# Mutating a nanobody against a nuclear transport factor 2 family protein

The starting design was a 126-residue nanobody (VHH) modelled against a nuclear transport factor 2 family protein from Gammaproteobacteria.

Target sequence: MQESEKLARAWIDGWNAGKPDDIPLATDFVHSSPFGTVSGREKYLDWVRPLAEKNVTSLKIIRTVSSDSESAIWFEMGTPNGVVQCCDWVKIERGKIIAINSFYDATNLRE

Starting binder: QVQLQESGGGLVAAGGSLRLSCAASGNIRKIIAVGWYRQAPGKERELVASINFLGFTDYADSVKGRFTISRDNAKNTVYLAMASLKPEDTAVYYCAAATTESEFGDFEDEKYYNYWGQGTQVTVSS

In silico complex, binder last:
């Protein structure tokens, strides 16, 4: 298994375990989503910790496609309003996740 | 640039029901969570209920089983249905929204919420 795939799976596994601090994020980690961009590991973790510890029920990995330094991971997220299909584009450097671009249909989440 | 407008407060007898509404306008696409807070005279403001963009809810222990938070995305409105009201529920109720611009990520902390409504009075008569 390529390192990029291992880290993308660790990203999903950290959420499922309610342990987002265990995910190997770089200090200057950047997360982008339909809701915007958050820069910095600590700022991002402060933002998501309540979600990961209390709310996210189960993320189910469907498929990965990986290169040496990037992995696209398709997963399903269970919510009270149904299943959301998600794809995270994960970029790594020196054994750490440096960036994630998260793609999902936010239409029903905002409206 | 999010505006929040509460409505639905008023005077109600103990055991009664009310439904509060929080209508959001402006740059609402950035809202990631809405919370209802209340502040009784002489007390600190406390989180009563919250709902996030994924639909997960949370409640203060004092209102579990009596209050229900819900969201109508078509109307950009969050509701707080309050049943079995008690005199100790008397307070000003505030709607608050967190956005992707929030500098603090703990939804139980007031600083997480970037935008606040003006409040609506709920009075439960004994």

All structures and outcomes here were computed, and none was checked by experiment. Numbering is sequential along each chain and follows no antibody scheme. Residues belong to the binder unless marked as the target's, and "the parent" is the best design so far.

In CDR1, I32 rested on target F35 and W47, and R29 lay against target R110. In CDR2, F53 and L54 covered target F35, M77, T79 and L109, F56 met target N55, T79 and P80, and N52 hydrogen-bonded to target N55. In CDR3, T100 hydrogen-bonded to the backbone of target F35, F107 touched target P50, and E108 formed a salt bridge with target K54. Framework N73 hydrogen-bonded to the target backbone at N108 and E111.

## Step 1: T100W

With T100W in place, the binder was predicted to roughly match the parent, which was retained. The indole spread across target F35, G36, T37 and W47, but the hydrogen bond to target F35 disappeared and F107 left target P50. The gains and losses may have cancelled.

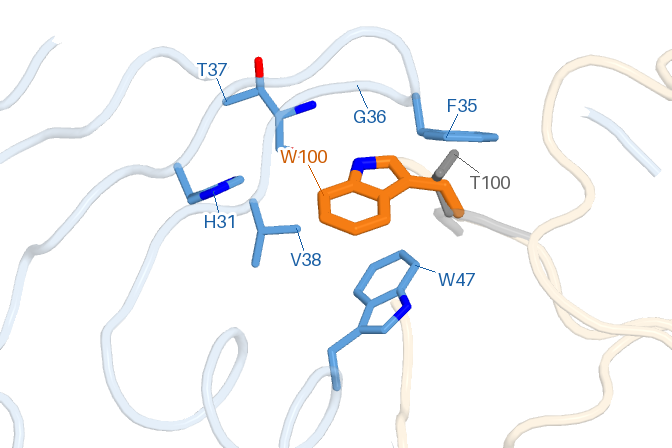
T100W near target F35, G36, T37 and W47, with the old side chain gray, the new one orange and target residues blue. Only one of the repeated predictions is pictured each time, with dashes for its possible hydrogen bonds; only those that persist from model to model count as bonds in the text.

## Step 2: K111S

Per the calculation, K111S appeared to compromise binding and was dropped. K111 in CDR3 had no lasting target contact, yet the variant could not be placed reliably. The contacts did not explain why.

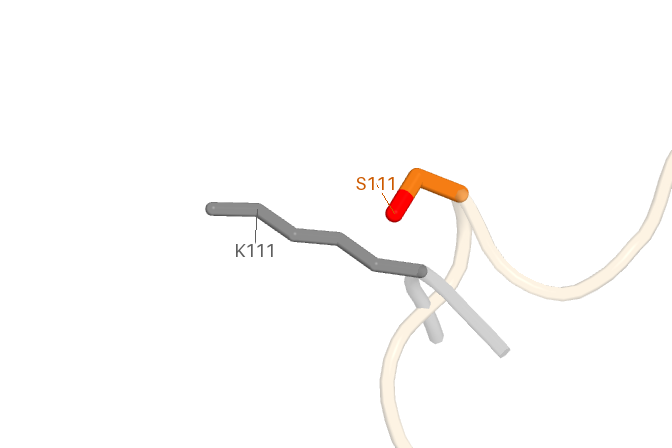
K111S, with no target residue near enough to draw.

## Step 3: R29S + F53L + D106N

R29S + F53L + D106N was flagged as a predicted affinity gain and became the parent. S29 replaced a like-charge approach to target R110 with a backbone hydrogen bond. L53 kept target F35 and L109 and added target P34, while N106 removed a negative charge near target D46.

Elsewhere, N52 and L54 gained packing on target F35, and L54 reached target Y104, although I32 left target W47 and T100 lost its hydrogen bond. This step alone could not assign credit to any one mutation.

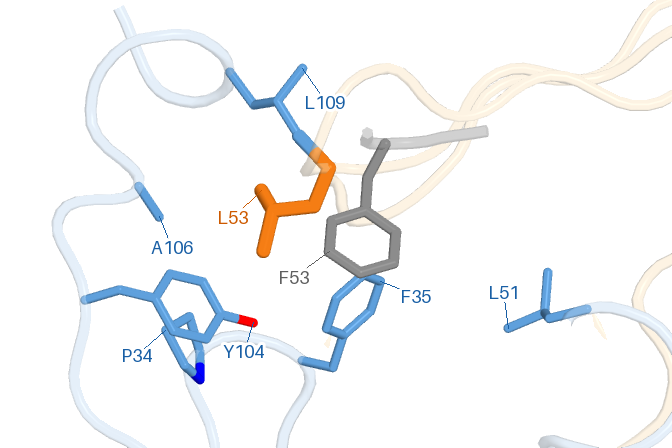
F53L among target P34, F35, Y104 and L109.

## Step 4: F104P

As for F104P, predicted binding suffered badly, and the parent stayed. F104 in CDR3 had lain across target F35, G36, V38 and W47, whereas the variant had no dependable pose. Proline removed the aromatic ring and may also have distorted the loop.

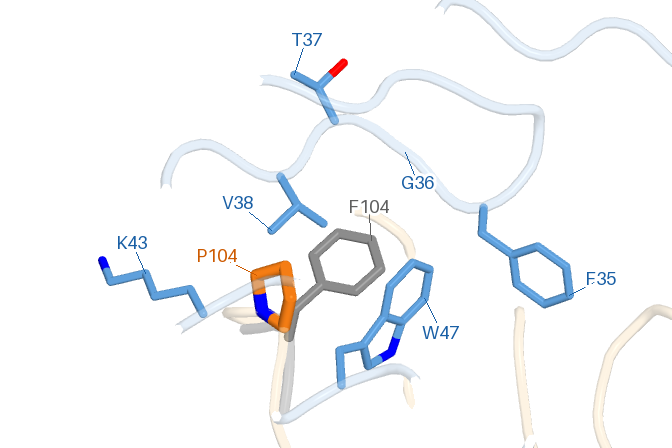
F104P beside target F35, G36, V38 and W47.

## Step 5: I28V

When I28V was made, predicted binding stayed about level, and the parent was kept. Neither side chain at this CDR1 position made steady target contact, so losing a methyl group probably mattered little.

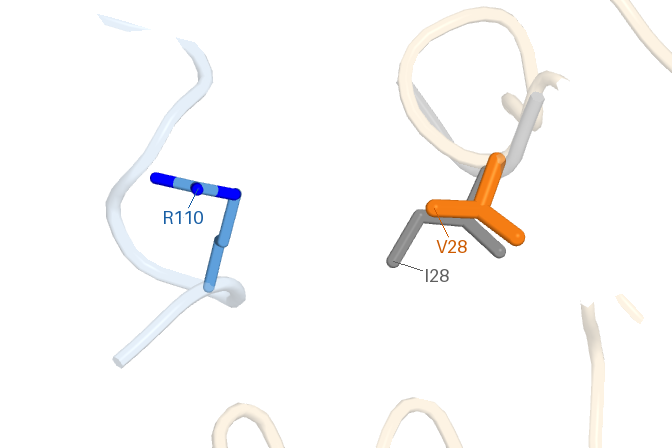
I28V near target R110.

## Step 6: L54M

With L54M in place, the binder fell far below the parent in the prediction and was discarded. Methionine kept leucine's contacts with target F35, M77 and Y104 and added target V84 and L109. The longer reach did not explain the loss, though a flexible chain may suit this patch less well than branched leucine.

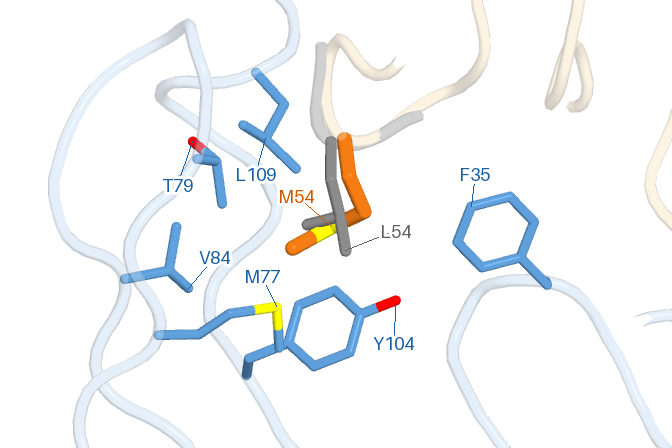
L54M among target F35, M77, V84, Y104 and L109.

## Step 7: L54V + F56H + F104H

In the model, L54V + F56H + F104H appeared to compromise binding severely and was rejected. No reliable pose remained. Valine shortened the side chain facing target M77 and Y104, and the histidines put polar rings where phenylalanines had met target P80 and W47. Reduced hydrophobic packing was a plausible cause, but the mutations could not be separated.

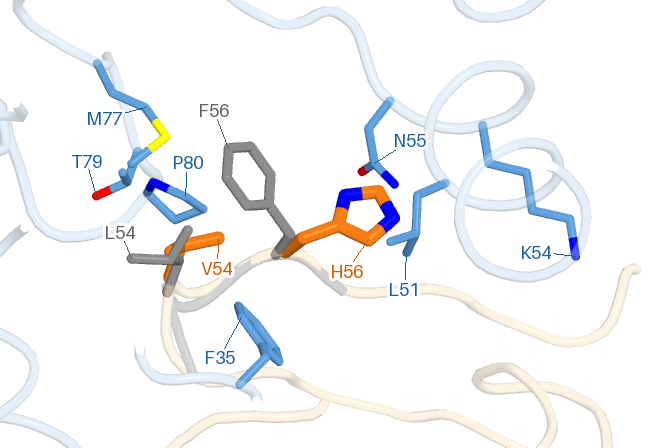
L54V + F56H laid onto the parent's pose, near target F35, N55, M77, T79 and P80.

## Step 8: L53I + F56Y + G105A

L53I + F56Y + G105A was flagged as a large predicted affinity loss and set aside. Y56 added target L51 and a hydrogen bond to the backbone of target G78, and A105 settled against target W47. However, I53 lost target P34, and F104 came away from target F35, G36 and V38. The lost packing may have outweighed the additions.

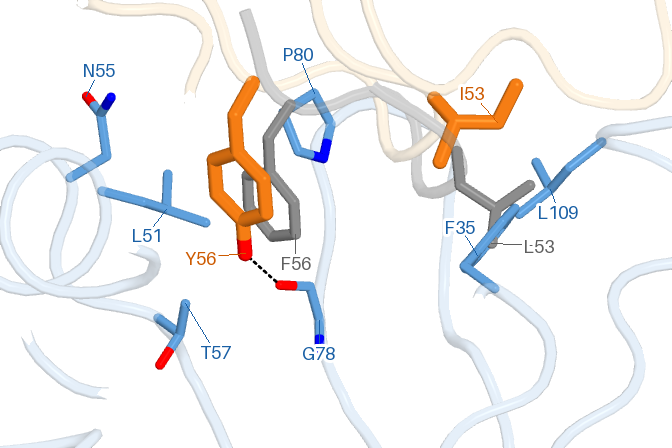
F56Y + L53I near target F35, L51, G78, P80 and L109.

## Step 9: N52L

In the case of N52L, computed binding suffered, so asparagine stayed. Leucine still touched target F35, but L53 lost target L109, and L54 lost target F35 and M77. The more hydrophobic residue seemed to unsettle its CDR2 neighbours.

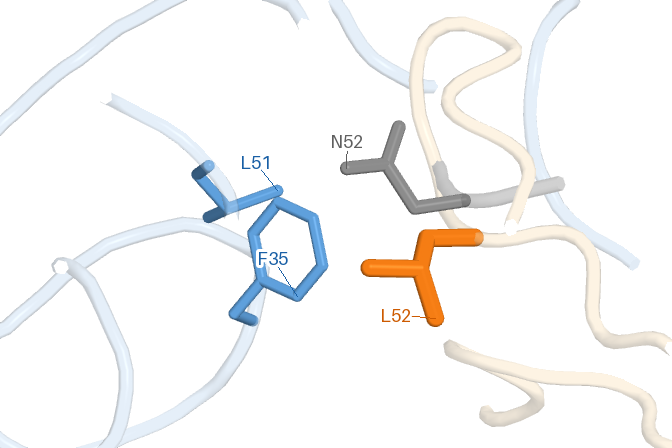
N52L beside target F35 and L51.

## Step 10: N52R + L53F + T57I

Making N52R + L53F + T57I sent predicted binding sharply down, and the parent stood. N52 and L53 had both contacted target F35, while T57 only grazed target N55. The variant could not be placed with confidence, perhaps because the larger side chains crowded CDR2.

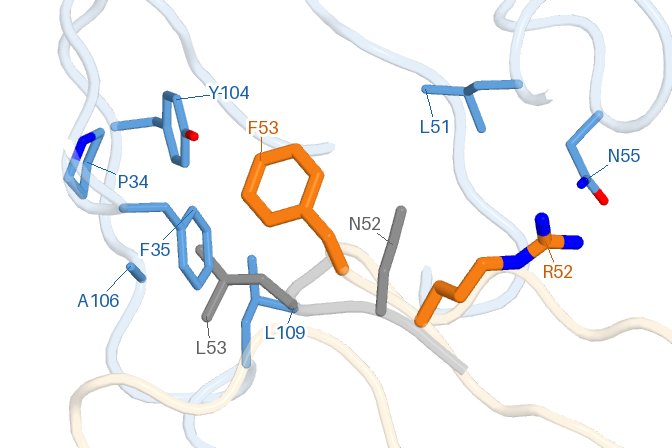
L53F + N52R near target P34, F35, L51 and L109.

## Step 11: G105K

With G105K in place, the binder was predicted to outperform the parent and replaced it. Like glycine, lysine at this CDR3 position only brushed target W47, so the contacts left the gain unexplained. An effect on loop shape or charge was possible.

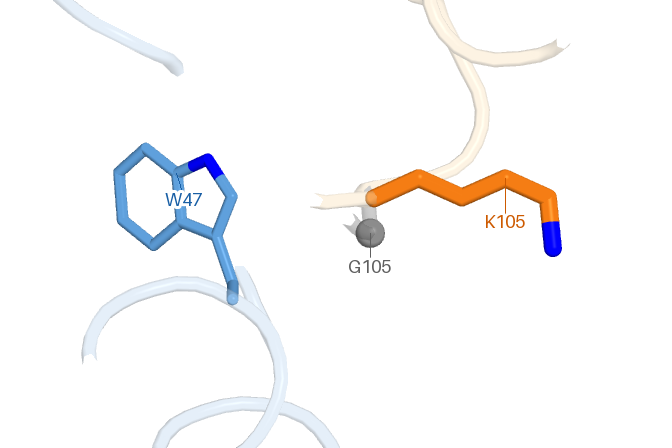
G105K beside target W47.

## Step 12: T57L

According to the calculation, T57L appeared to weaken binding greatly and was dropped. T57 had only skimmed target N55, yet leucine left no trustworthy pose. The small, polar threonine may have supported the conformation of CDR2.

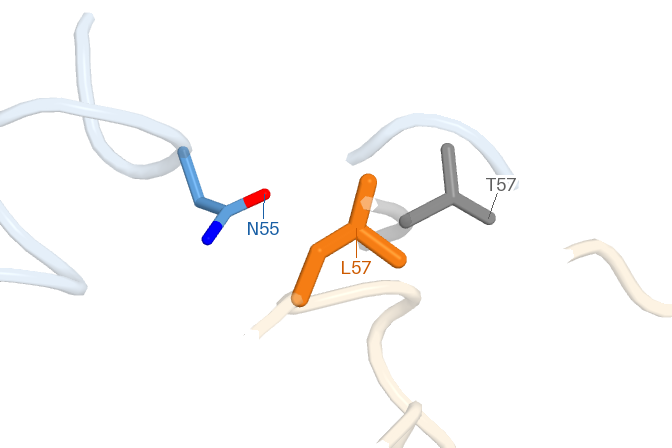
T57L beside target N55.

## Step 13: D58R

The flag on D58R was a large predicted affinity loss, and it was not kept. D58 in CDR2 had formed a salt bridge with target K54, whereas arginine found no steady partner. The pose shifted, and E108 lost its own bridge to target K54. Reversing the charge beside that lysine was the likely cause.

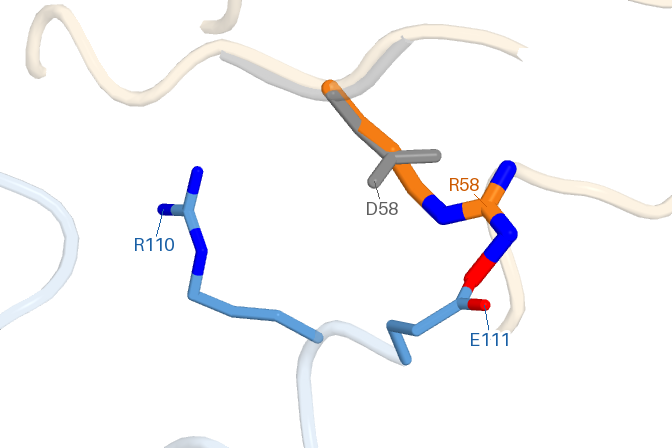
D58R near target R110 and E111, with the parent laid onto the variant's pose.

## Step 14: L53F

For L53F alone, predicted binding suffered heavily, and leucine stayed. L53 had nestled among target P34, F35, A106 and L109, while phenylalanine gave no reliable pose, although the starting design had accommodated it. This suggested that the smaller leucine fitted better and had contributed to the gain in step 3.

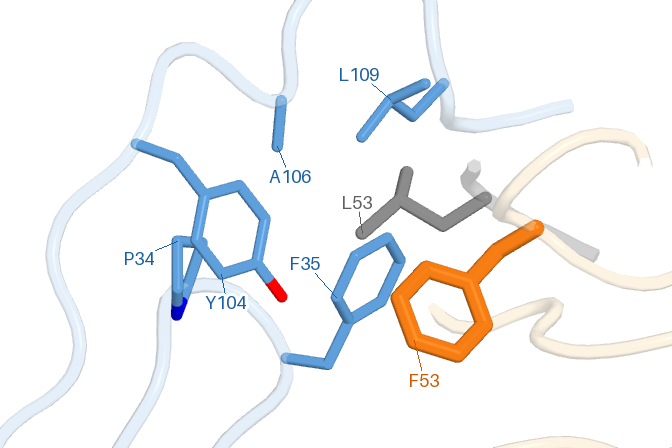
L53F among target P34, F35, A106 and L109.

## Step 15: L53F + G55E + K105N

When L53F + G55E + K105N was made, modelled binding dropped steeply, and the variant was discarded. It had no convincing pose. G55 had lightly touched target P80 and N81, as K105 had target W47. Since L53F alone had produced a similar loss, little could be concluded about the other mutations.

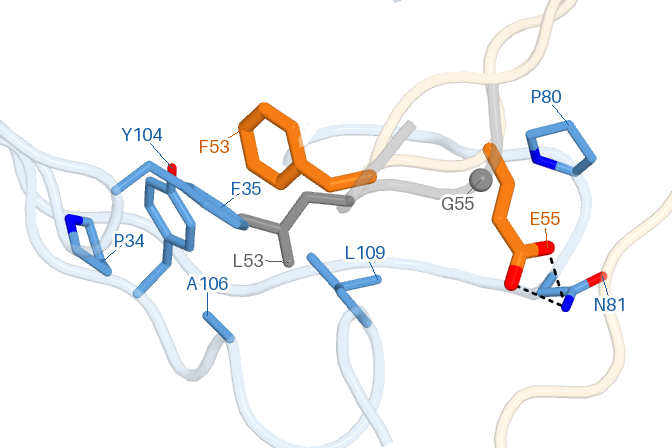
L53F + G55E near target P34, F35, P80, N81 and L109.

## Step 16: T100V

Carrying T100V, the binder was predicted to underperform the parent by a wide margin and was rejected. T100 had rested on target F35 and G36, but valine held no steady contact. The pose moved, and both D58 and E108 lost their bridges to target K54. Valine is nearly the same shape as threonine, which pointed to a role for the hydroxyl, although tryptophan had managed without it, perhaps through broader packing.

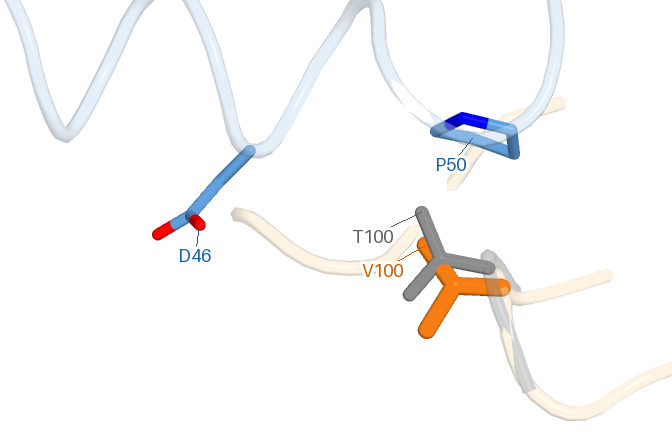
T100V near target D46 and P50, with the parent laid onto the variant's pose.

## Step 17: N106P

Per the model, N106P appeared to boost binding, and the variant became the parent. Both residues lay against target P50, so no new contact accounted for the gain. Proline may have stiffened CDR3 in a useful shape or offered a better nonpolar match.

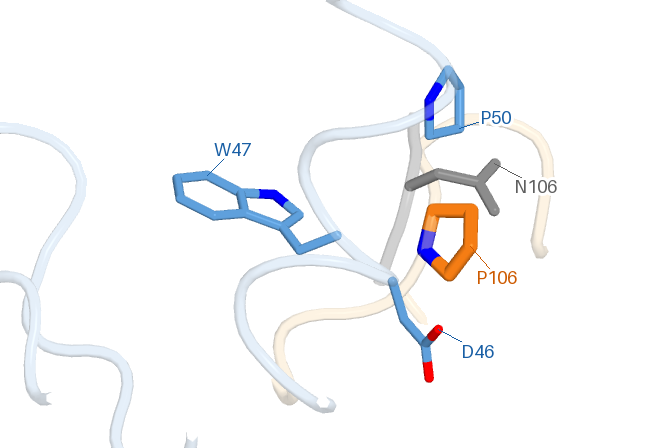
N106P near target D46, W47 and P50.

## Step 18: K105G

K105G was flagged as a large computed affinity loss, so lysine stayed. Contact with target W47 remained marginal, but T100 left target F35 and G36, and F107 left target P50. Together with step 11, this suggested that glycine made CDR3 too flexible.

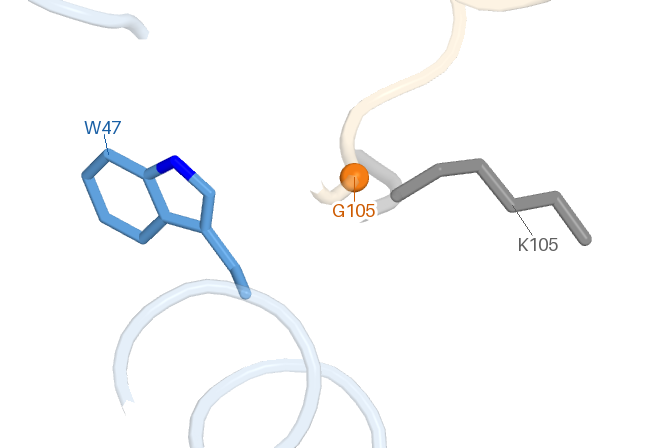
K105G beside target W47.

## Step 19: S29R

As for S29R, predicted binding was essentially unaffected, and the parent was retained. S29 by now had no steady target contact, and arginine made a backbone hydrogen bond to target R110. Removing this charge may therefore have mattered little in step 3, though the background had since changed.

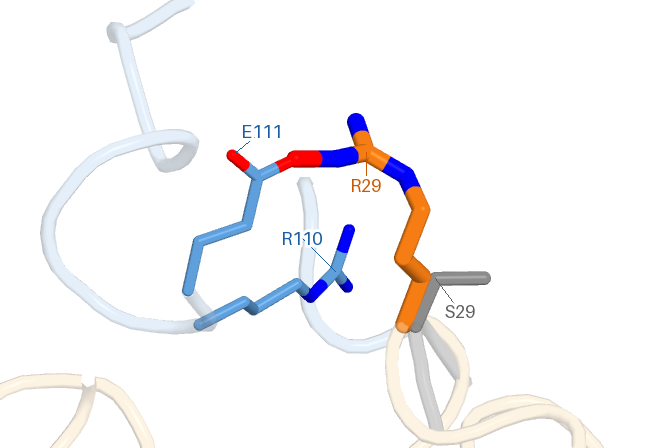
S29R near target R110 and E111.

## The final design

The best design came from step 17. It carried R29S + F53L + G105K + D106P relative to the start, ranked far above it and had a confidently predicted interface.

Final binder: QVQLQESGGGLVAAGGSLRLSCAASGNISKIIAVGWYRQAPGKERELVASINLLGFTDYADSVKGRFTISRDNAKNTVYLAMASLKPEDTAVYYCAAATTESEFKPFEDEKYYNYWGQGTQVTVSS

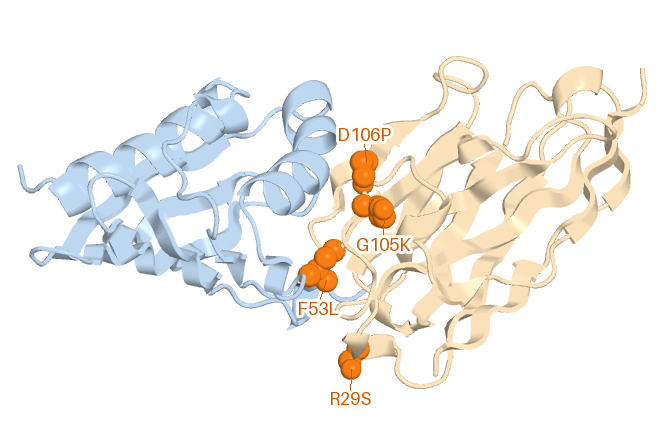
The whole final complex, with the target pale blue, the binder pale orange and side chains that differ from the start as orange spheres.

## What this target wants from a binder

The predictions favored hydrophobic cover around target F35, which I32, N52, L53, L54, T100 and F104 all contacted. Leucine did best at 53, against target P34 and L109, and at 54, against target M77 and Y104. Phenylalanine was preferred to proline at 104, where it reached target V38 and W47. Small polar residues were favored at 52, 57 and 100, though 100 also tolerated tryptophan in the starting design.

Around that core, the models favored acidic partners for target K54, supplied by D58 and E108, along with proline at 106 against target P50. Lysines at 105 and 111 were preferred despite little direct contact. F56 on target T79 and P80, F107 on target P50 and L51, Y112 on target W47, and hydrogen bonds from R71 and N73 to the target's C-terminal backbone completed the interface, although none of these residues was mutated alone.

The predictions argued against phenylalanine at 53, methionine at 54, arginine at 58, glycine at 105, and the aliphatic replacements tried at 52, 57 and 100. Added contacts did not reliably improve predicted binding, especially when neighbouring residues lost their hold on the target.